Minibinder mutations against a Bacteroidota corrinoid adenosyltransferase

This site on a corrinoid adenosyltransferase from Bacteroidota is chemically mixed. Acidic, basic and hydrophobic side chains lie close together across helices and loops, and a 70-residue minibinder has to meet them with a single surface. Nothing here is measured in a lab: every structure and every effect is a computed prediction.

Target sequence: MKIYTKTGDTGKTSLLGGRRVFKSDLRIEAYGTVDELNSFIGLLRDQEVNAKRGDLLKEVQDRLFTIGATLATEPGKENVKRPDLHEEDLELLEKEIDAMESSLPALRHFILPGGHQVVSFCHIARTICRRTERCVIDLMQVEHVDEIIVKYLNRLSDYLFVLGRLIAQELGVEEVTWKPRM

Starting binder sequence: MSEKEQVRQKVAELLEFRGLDYDADDVLRFHQEHGGSVDELAAGVESEGAADFLPSIVREFVEEQRRRRQ

A model of the two together, with the target as the first chain:
């Protein structure tokens, strides 16, 4: 059964859709995209270059599983579930970003994603993470979602960007910069 | 709004989102002083890459401000 799919001449029809239908679609999209993201973190964790950071990537997958489970749960009348996700989880990502950046040159230009397959995987995961954040923000418009989830996803996308740069350096791959055409 | 004003706005939004009490113009000036190009930023600001590159610029700026405090 298709819960909701409506393209309207006015655009108001999609906004005026029944609360259950609209909310259900947004919830499914949010936790489904978290699951997709988690799968790509797993792909990254499987790469040989990432063996030294396997424990961190596994922790990220644990946090994403927690986020997904929270998003999949419909809030009850009596309870508002809080995820088992805390500021310490954000701080871990921040520490790892700082550690990686300490060994990277300052970035002067936009980078074209790629240069090596694993770097490309990292950028794919990054863009999925950003889409996941947007899906969660959309859900937040109609349902209570703890803001720490959005903060975590935002920080994770930063982590994945810096990780891609670090992986390129570890593999000896030159980053390709983008220059605007004249 | 000019492309340079759009870049400034996005940097300002990022600073606000991160709870960082800095002026976006100072961040952009720092970027230029260290070999970056605001014109390049302006040309690419609508790209998917801007969402990730701008946080790196802000982080670099913040680290320098903290270093100068010492």
């Amino acid at each position: 059964m298709k819960i909701y799919t409506k393209t309207g001449d006015t655009g108001k029809t999609s906004l005026l859709g029944g609360r259950r239908v609209f909310k259900s679609d947004l919830r499914i999209e949010a936790y489904g995209t978290v699951d997709e993201l988690n799968s790509f973190i797993g792909l990254l964790r499987d790469q040989e270059v990432n063996a030294k950071r396997g424990d961190l990537l596994k922790e990220v997958q644990d946090r994403l599983f927690t986020i997904g489970a929270t998003l999949a749960t419909e809030p009850g009348k009596e309870n508002v579930k809080r995820p088992d996700l805390h500021e310490e989880d954000l701080e871990l990502l921040e520490k790892e970003i700082d550690a990686m950046e300490s060994s990277l040159p300052a970035l002067r230009h936009f980078i074209l994603p790629g240069g090596h397959q694993v770097v490309s995987f990292c950028h794919i995961a990054r863009t999925i993470c950003r889409r996941t954040e947007r899906c969660v923000i959309d859900l937040m418009q109609v349902e209570h979602v703890d803001e720490i989830i959005v903060k975590y996803l935002n920080r994770l996308s930063d982590y994945l960007f810096v990780l891609g740069r670090l992986i390129a350096q570890e593999l000896g791959v030159e980053e390709v910069t983008w220059k605007p055409r004249m | 709004m000019s492309e340079k004003e759009q870049v400034r706005q996005k940097v300002a939004e990022l600073l606000e989102f991160r709870g960082l009490d800095y002026d976006a113009d100072d961040v952009l000036r720092f970027h230029q002083e260290h070999g970056g190009s605001v014109d390049e930023l302006a040309a690419g600001v609508e790209s998917e890459g801007a969402a990730d590159f701008l946080p790196s610029i802000v982080r670099e700026f913040v680290e320098e401000q903290r270093r100068r405090r010492q």

Each design is made from the incumbent, the best so far, and compared with it. Mutations carry forward only when their design becomes the incumbent.

For methionine in place of Leu41 and lysine in place of Ala50, predicted binding is far lower. The original residues, on binder helices 3 and 4, both rest against the target's Phe110, and the variant has no reliable placement. A charge beside that aromatic ring may be costly, but the two mutations cannot be separated.

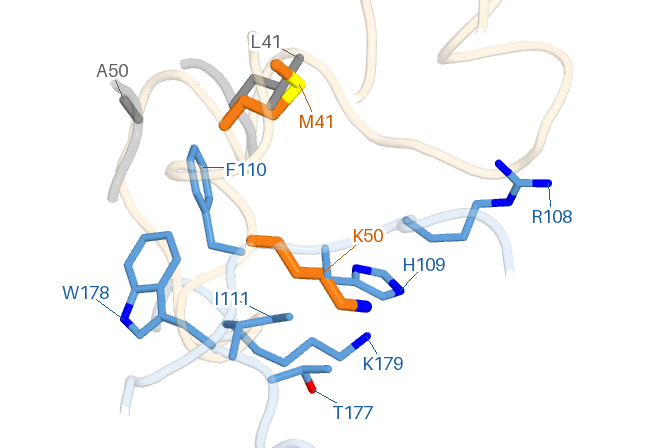
Methionine 41 and lysine 50 are laid onto the earlier pose near the target's Phe110 and Trp178, with old side chains gray, new ones orange and target residues blue. Throughout, dashed lines are the polar contacts of just the one model drawn; some don't hold up in repeat predictions, and the text doesn't count them.

The call for glutamate in place of His31 and tyrosine in place of Arg59 is that predicted binding is sharply down. In the incumbent, His31 on helix 2 leans on the target's Arg108, while Arg59 on helix 4 touches the target's Ile97 and forms salt bridges with its Glu101 and Asp158. No dependable complex emerges. Tyrosine cannot replace those bridges, a plausible cause, though the glutamate may contribute.

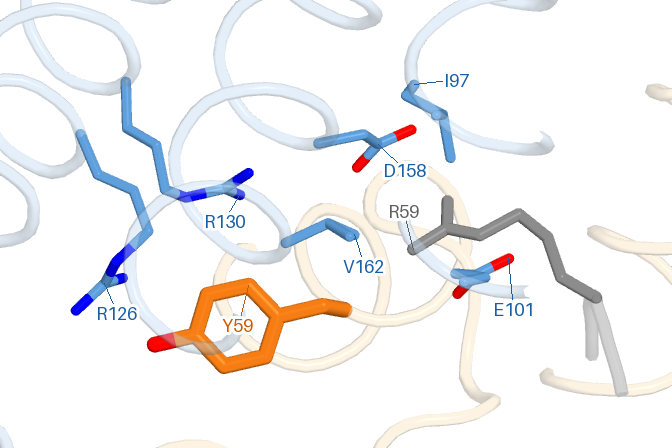
Tyrosine in place of Arg59 is laid onto the earlier pose near the target's Ile97, Glu101 and Asp158.

With arginine in place of His34, modelled binding comes out far weaker than the incumbent's. This helix 2 histidine has a backbone hydrogen bond with the target's Arg108. Repulsion between two arginines is possible, but the variant's position is too uncertain to show it.

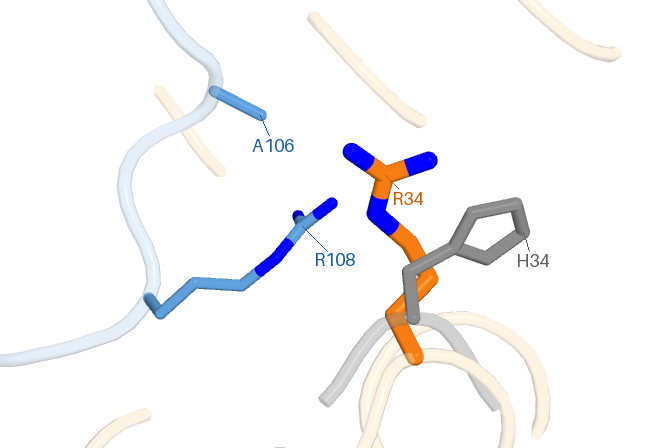
Arginine in place of His34 is laid onto the earlier pose beside the target's Ala106 and Arg108.

Built from the incumbent, the design with arginine in place of Ala51 and glutamate in place of Asp52 is predicted to be the stronger binder. On helix 4, Ala51 merely touches the target's Arg130. Arginine keeps that contact despite the like charge, and adds a salt bridge to the target's Glu133 and a hydrogen bond to its Ser157. Glu52 retains the aspartate's contacts with the target's Arg126 and Phe161 and reaches far enough to pair with Arg130 too. Either mutation could account for the gain, and both pass into the new incumbent.

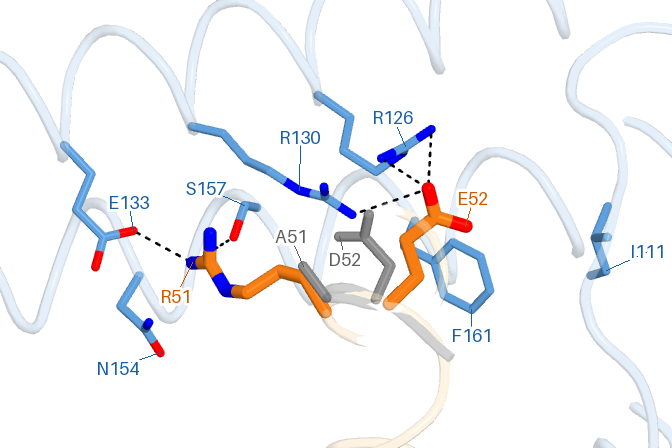
Arginine in place of Ala51 and glutamate in place of Asp52 appear with the target's Arg126, Arg130, Glu133 and Ser157.

Phenylalanine in place of Ala43 is computed to be strongly unfavorable. The alanine, on helix 3, sits against the target's Pro180, and the variant finds no convincing fit. A spot suited to a methyl group probably lacks room for a ring.

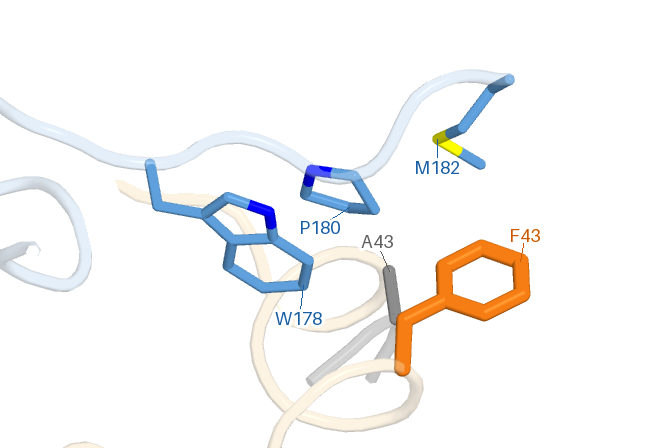
Phenylalanine in place of Ala43 is shown with the target's Trp178, Pro180 and Met182.

When arginine in place of Glu63 is examined, the result is a predicted gain in binding over the incumbent. This helix 4 glutamate has no consistent partner, and in the starting design it lies near the target's like-charged Asp98. Arginine forms salt bridges with the target's Asp98 and Glu101 and lies against the latter, so it appears to complement this acidic patch. Although the binder's Leu41 loses its packing against the target's Phe110, this design becomes the incumbent.

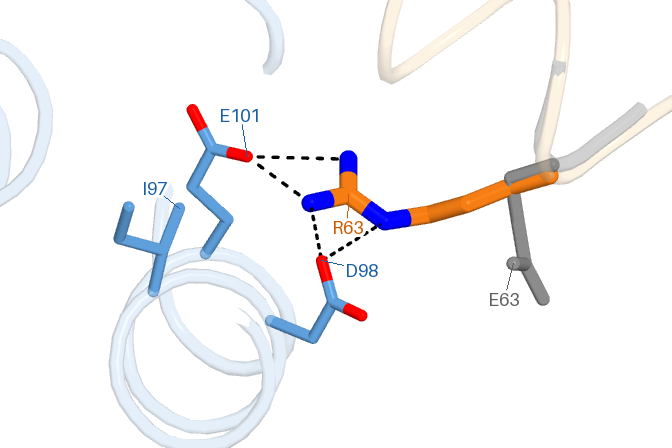
Arginine in place of Glu63 is shown with the target's Ile97, Asp98 and Glu101.

For asparagine in place of Glu40, expected binding is much lower. From helix 3, Glu40 hydrogen-bonds to the target's His109 and rests against both it and Pro180. The variant cannot be placed with confidence. Asparagine is shorter and neutral, so lost reach, lost charge or both may be responsible.

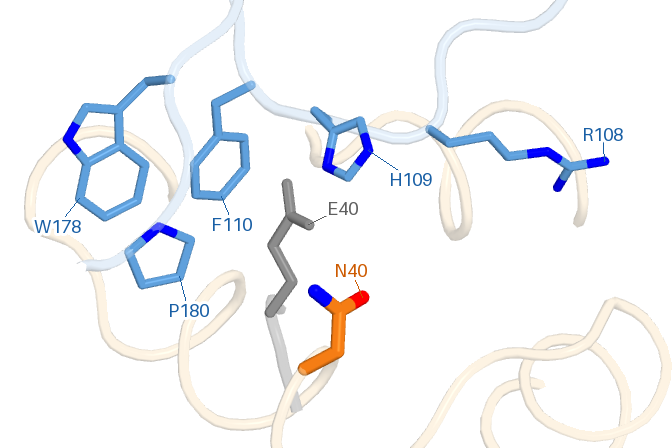
Asparagine in place of Glu40 appears with the target's His109, Phe110 and Pro180.

The call for tyrosine in place of Arg18 and alanine in place of Ser56 is that computed binding is down. Arg18, on helix 1, hydrogen-bonds to the target's Asn154 and pairs with its Asp158, despite the target's Arg155 nearby. Tyrosine only grazes Asp158. On helix 4, Ser56 sits against the target's Leu107, whereas alanine just brushes that residue and Glu101. The binder's Ala50 regains contact with the target's Phe110, apparently too little to offset the losses, which may stem from either mutation.

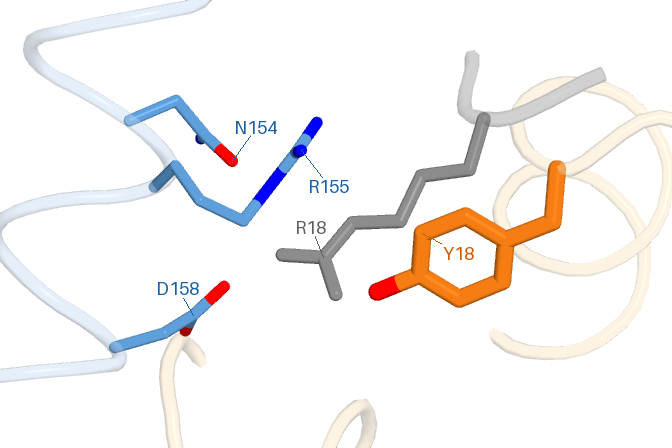
Tyrosine in place of Arg18 is shown with the target's Asn154, Arg155 and Asp158.

With isoleucine in place of Phe53 and asparagine in place of Arg59, predicted binding comes out weaker than the incumbent's. Like the helix 4 phenylalanine, isoleucine contacts the whole target loop from Leu107 to Phe110. Asn59, however, keeps none of the arginine's contacts. The binder's Phe17 and Arg18 also lose their hold on the target's Asn154, and Glu40 its packing against the target's His109. The missing salt bridges make position 59 the likelier cause, though it is not isolated here.

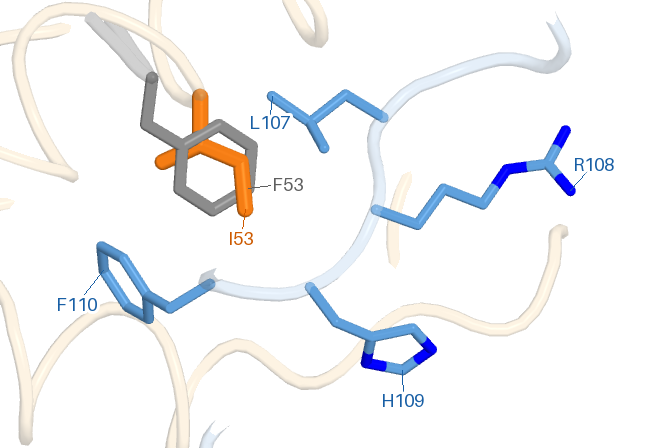
Isoleucine in place of Phe53 appears with the target's Leu107, Arg108, His109 and Phe110.

Built from the incumbent, the design with aspartate in place of Glu40 is modelled as the weaker binder. Aspartate still meets the target's Pro180 but no longer its His109. Elsewhere, the binder's Leu41 and Ala50 settle against the target's Phe110, while Ser56 leaves the target's Leu107. Since the charge is unchanged, glutamate's extra methylene seems to matter for reaching the histidine.

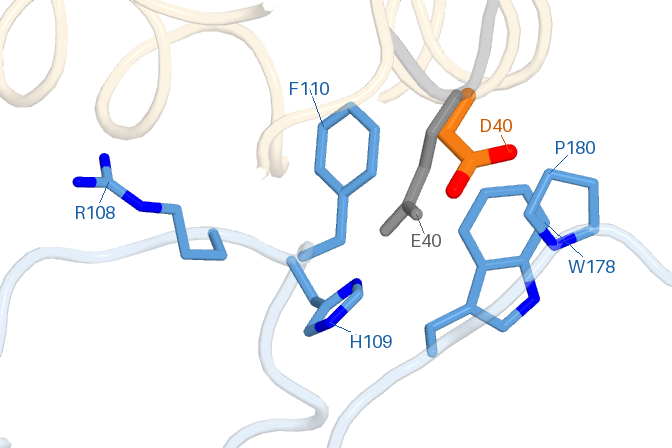
Aspartate in place of Glu40 is shown with the target's His109, Phe110 and Pro180.

Glycine in place of Phe53 is predicted to be highly unfavorable. It removes the side chain that lies along the target's Leu107 to Phe110 loop, and no trustworthy complex results. Glycine probably leaves a gap in the packing and may also loosen helix 4.

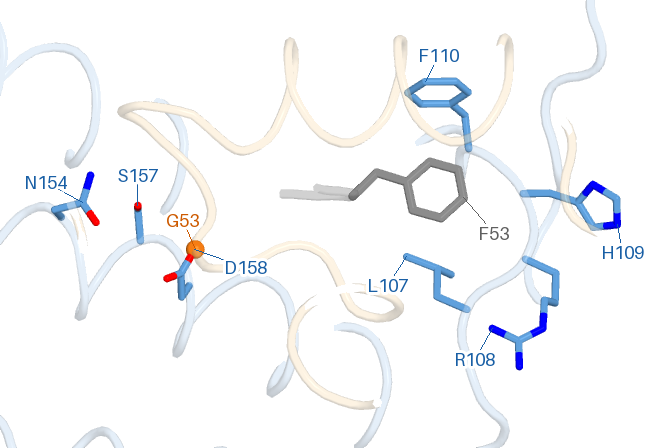
Glycine in place of Phe53 is laid onto the earlier pose beside the target's Leu107 to Phe110 loop.

Examining isoleucine in place of Ala50 gives a gain in computed binding over the incumbent. Alanine hardly reaches the target's Phe110 in the incumbent, whereas isoleucine packs against the ring, as the binder's Glu40 now also does. The larger hydrophobic side chain likely buries more of the aromatic surface. Ile50 is carried forward.

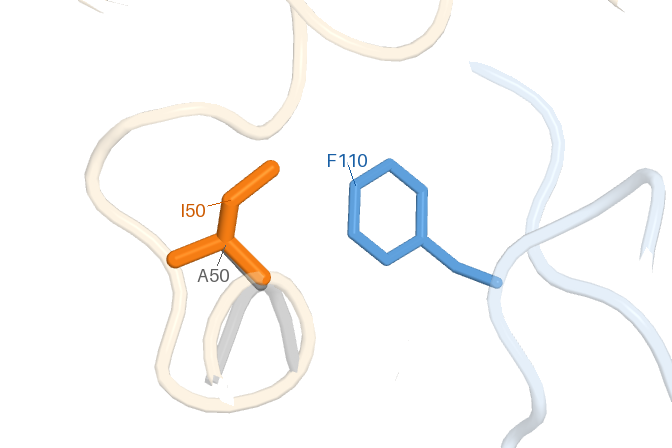
Isoleucine in place of Ala50 appears with the target's Phe110.

For aspartate in place of Glu52 and alanine in place of Pro55, predicted binding is higher. Returning to aspartate gives up the salt bridge to the target's Arg130 and puts the acid near its Asp158, while keeping the Arg126 bridge and Phe161 contact. The binder's Arg51 recovers a lapsed hydrogen bond to the target's Ser157. Ala55, like proline, only skims the target's Asp158. These contacts do not clearly explain the gain. Removing a proline may steady helix 4, but that change is not tested alone. Both mutations join the incumbent.

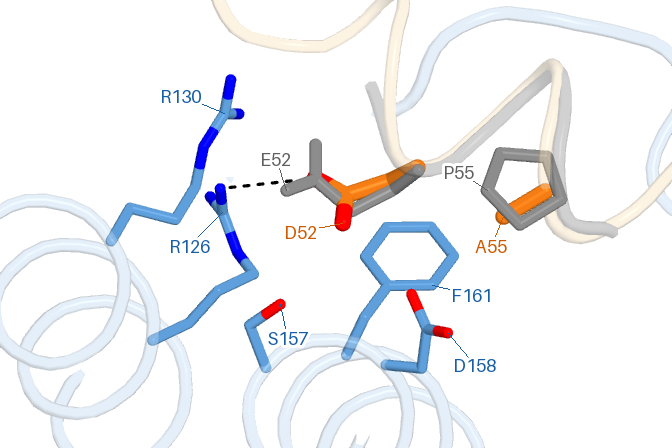
Aspartate in place of Glu52 and alanine in place of Pro55 appear with the target's Arg126, Arg130, Asp158 and Phe161.

The call for glutamate in place of Arg59 is that modelled binding is steeply down. The bridges to the target's Glu101 and Asp158 vanish, along with the packing against its Ile97, and glutamate finds no lasting partner. The binder shifts, parting its Glu48 from the target's Arg130 and breaking the bridge from its Arg51 to the target's Glu133. An acid facing two acids is presumably repelled.

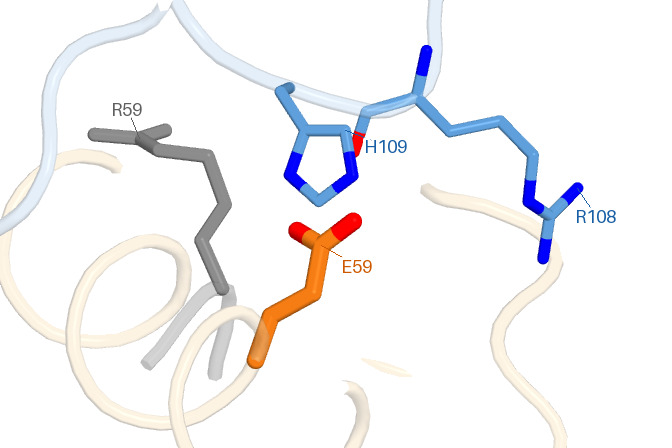
Glutamate in place of Arg59 is shown with the old binder laid onto the new pose and the target's Arg108 and His109 drawn.

With arginine in place of Leu41, expected binding comes out far weaker than the incumbent's. Leucine only brushes the target's Phe110, while arginine reaches its Pro180 and the backbone of its Arg181. The binder's His31 and Ser37 gain hydrogen bonds to the target's Arg108 loop, but Glu40 loses the target's His109 and Arg18 stops packing against the target's Arg155. The new contacts seem to come at the expense of more valuable ones.

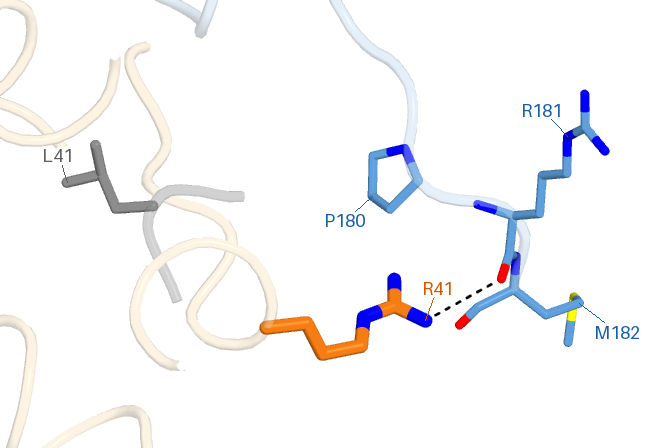
Arginine in place of Leu41 appears near the target's Pro180, Arg181 and Met182, with the old binder laid onto the new pose.

Built from the incumbent, the design with lysine in place of Glu48 is predicted to bind about as well. Glu48, in a binder loop, has a salt bridge and a backbone hydrogen bond with the target's Arg130, which lysine scarcely contacts. New packing between the binder's Ser47 and the target's Trp178 may compensate, or the bridge may be worth little. The incumbent stays.

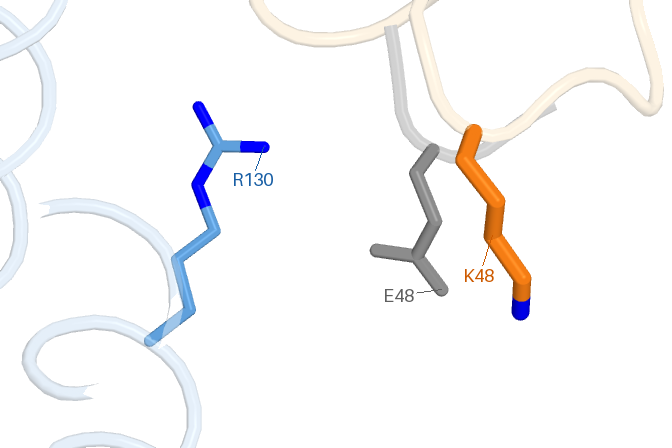
Lysine in place of Glu48 is shown with the target's Arg130.

When valine in place of Ile50 and lysine in place of Arg59 are examined, the result is a large loss in predicted binding. Valine still meets the target's Phe110. Lysine lies against the target's Ile97 and Glu101 but forms neither of arginine's salt bridges. The binder's Arg18 and Arg63 also lose packing against the target's Arg155 and Glu101, respectively. Arginine's broad guanidinium group may span two acids as a single amine cannot, though valine could share the blame.

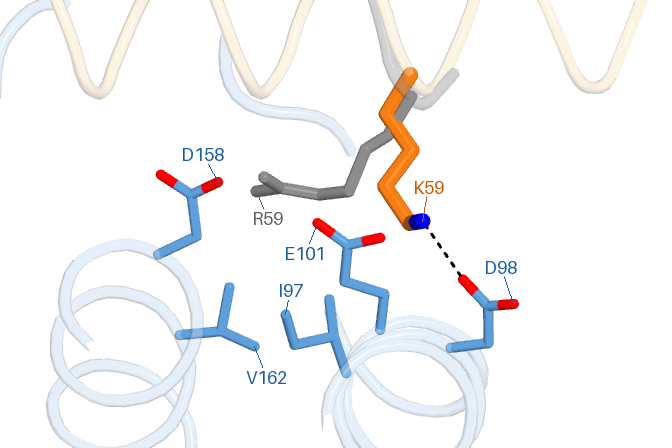
Lysine in place of Arg59 appears with the target's Ile97, Glu101 and Asp158.

The best design overall has isoleucine in place of Ala50, arginine in place of Ala51, alanine in place of Pro55 and arginine in place of Glu63, all on helix 4, with Asp52 as at the start. Its interface is modelled with confidence, and it is predicted to bind far better than the starting design.

Final binder sequence: MSEKEQVRQKVAELLEFRGLDYDADDVLRFHQEHGGSVDELAAGVESEGIRDFLASIVREFVREQRRRRQ

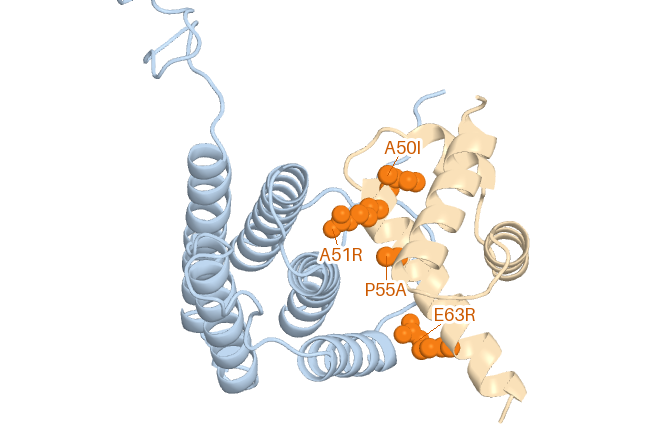
The final complex has the target pale blue, the binder pale orange and the side chains that differ from the start as orange spheres.

The predictions favor a binder whose helix 4 matches the target's charges patch by patch. Arg59 facing the target's Glu101 and Asp158 has the most support, and Arg63 facing its Asp98 and Glu101 helps on its own. Arg51 near the target's Glu133, an acid at position 52 near its Arg126, and Ala55 belong to favored combinations, with their separate contributions unresolved. Along the target's Leu107 to Phe110 loop, the predictions favor hydrophobic bulk at binder positions 50 and 53, and a glutamate at 40 long enough to reach the target's His109. On helix 1, Arg18 appears worth keeping opposite the target's Asp158.

They disfavor an acid at binder position 59, where even lysine is suspect, along with shorter side chains at 40, glycine at 53, a large ring at 43 and arginine at 34 or 41. The loop's position 48, by contrast, tolerates either charge.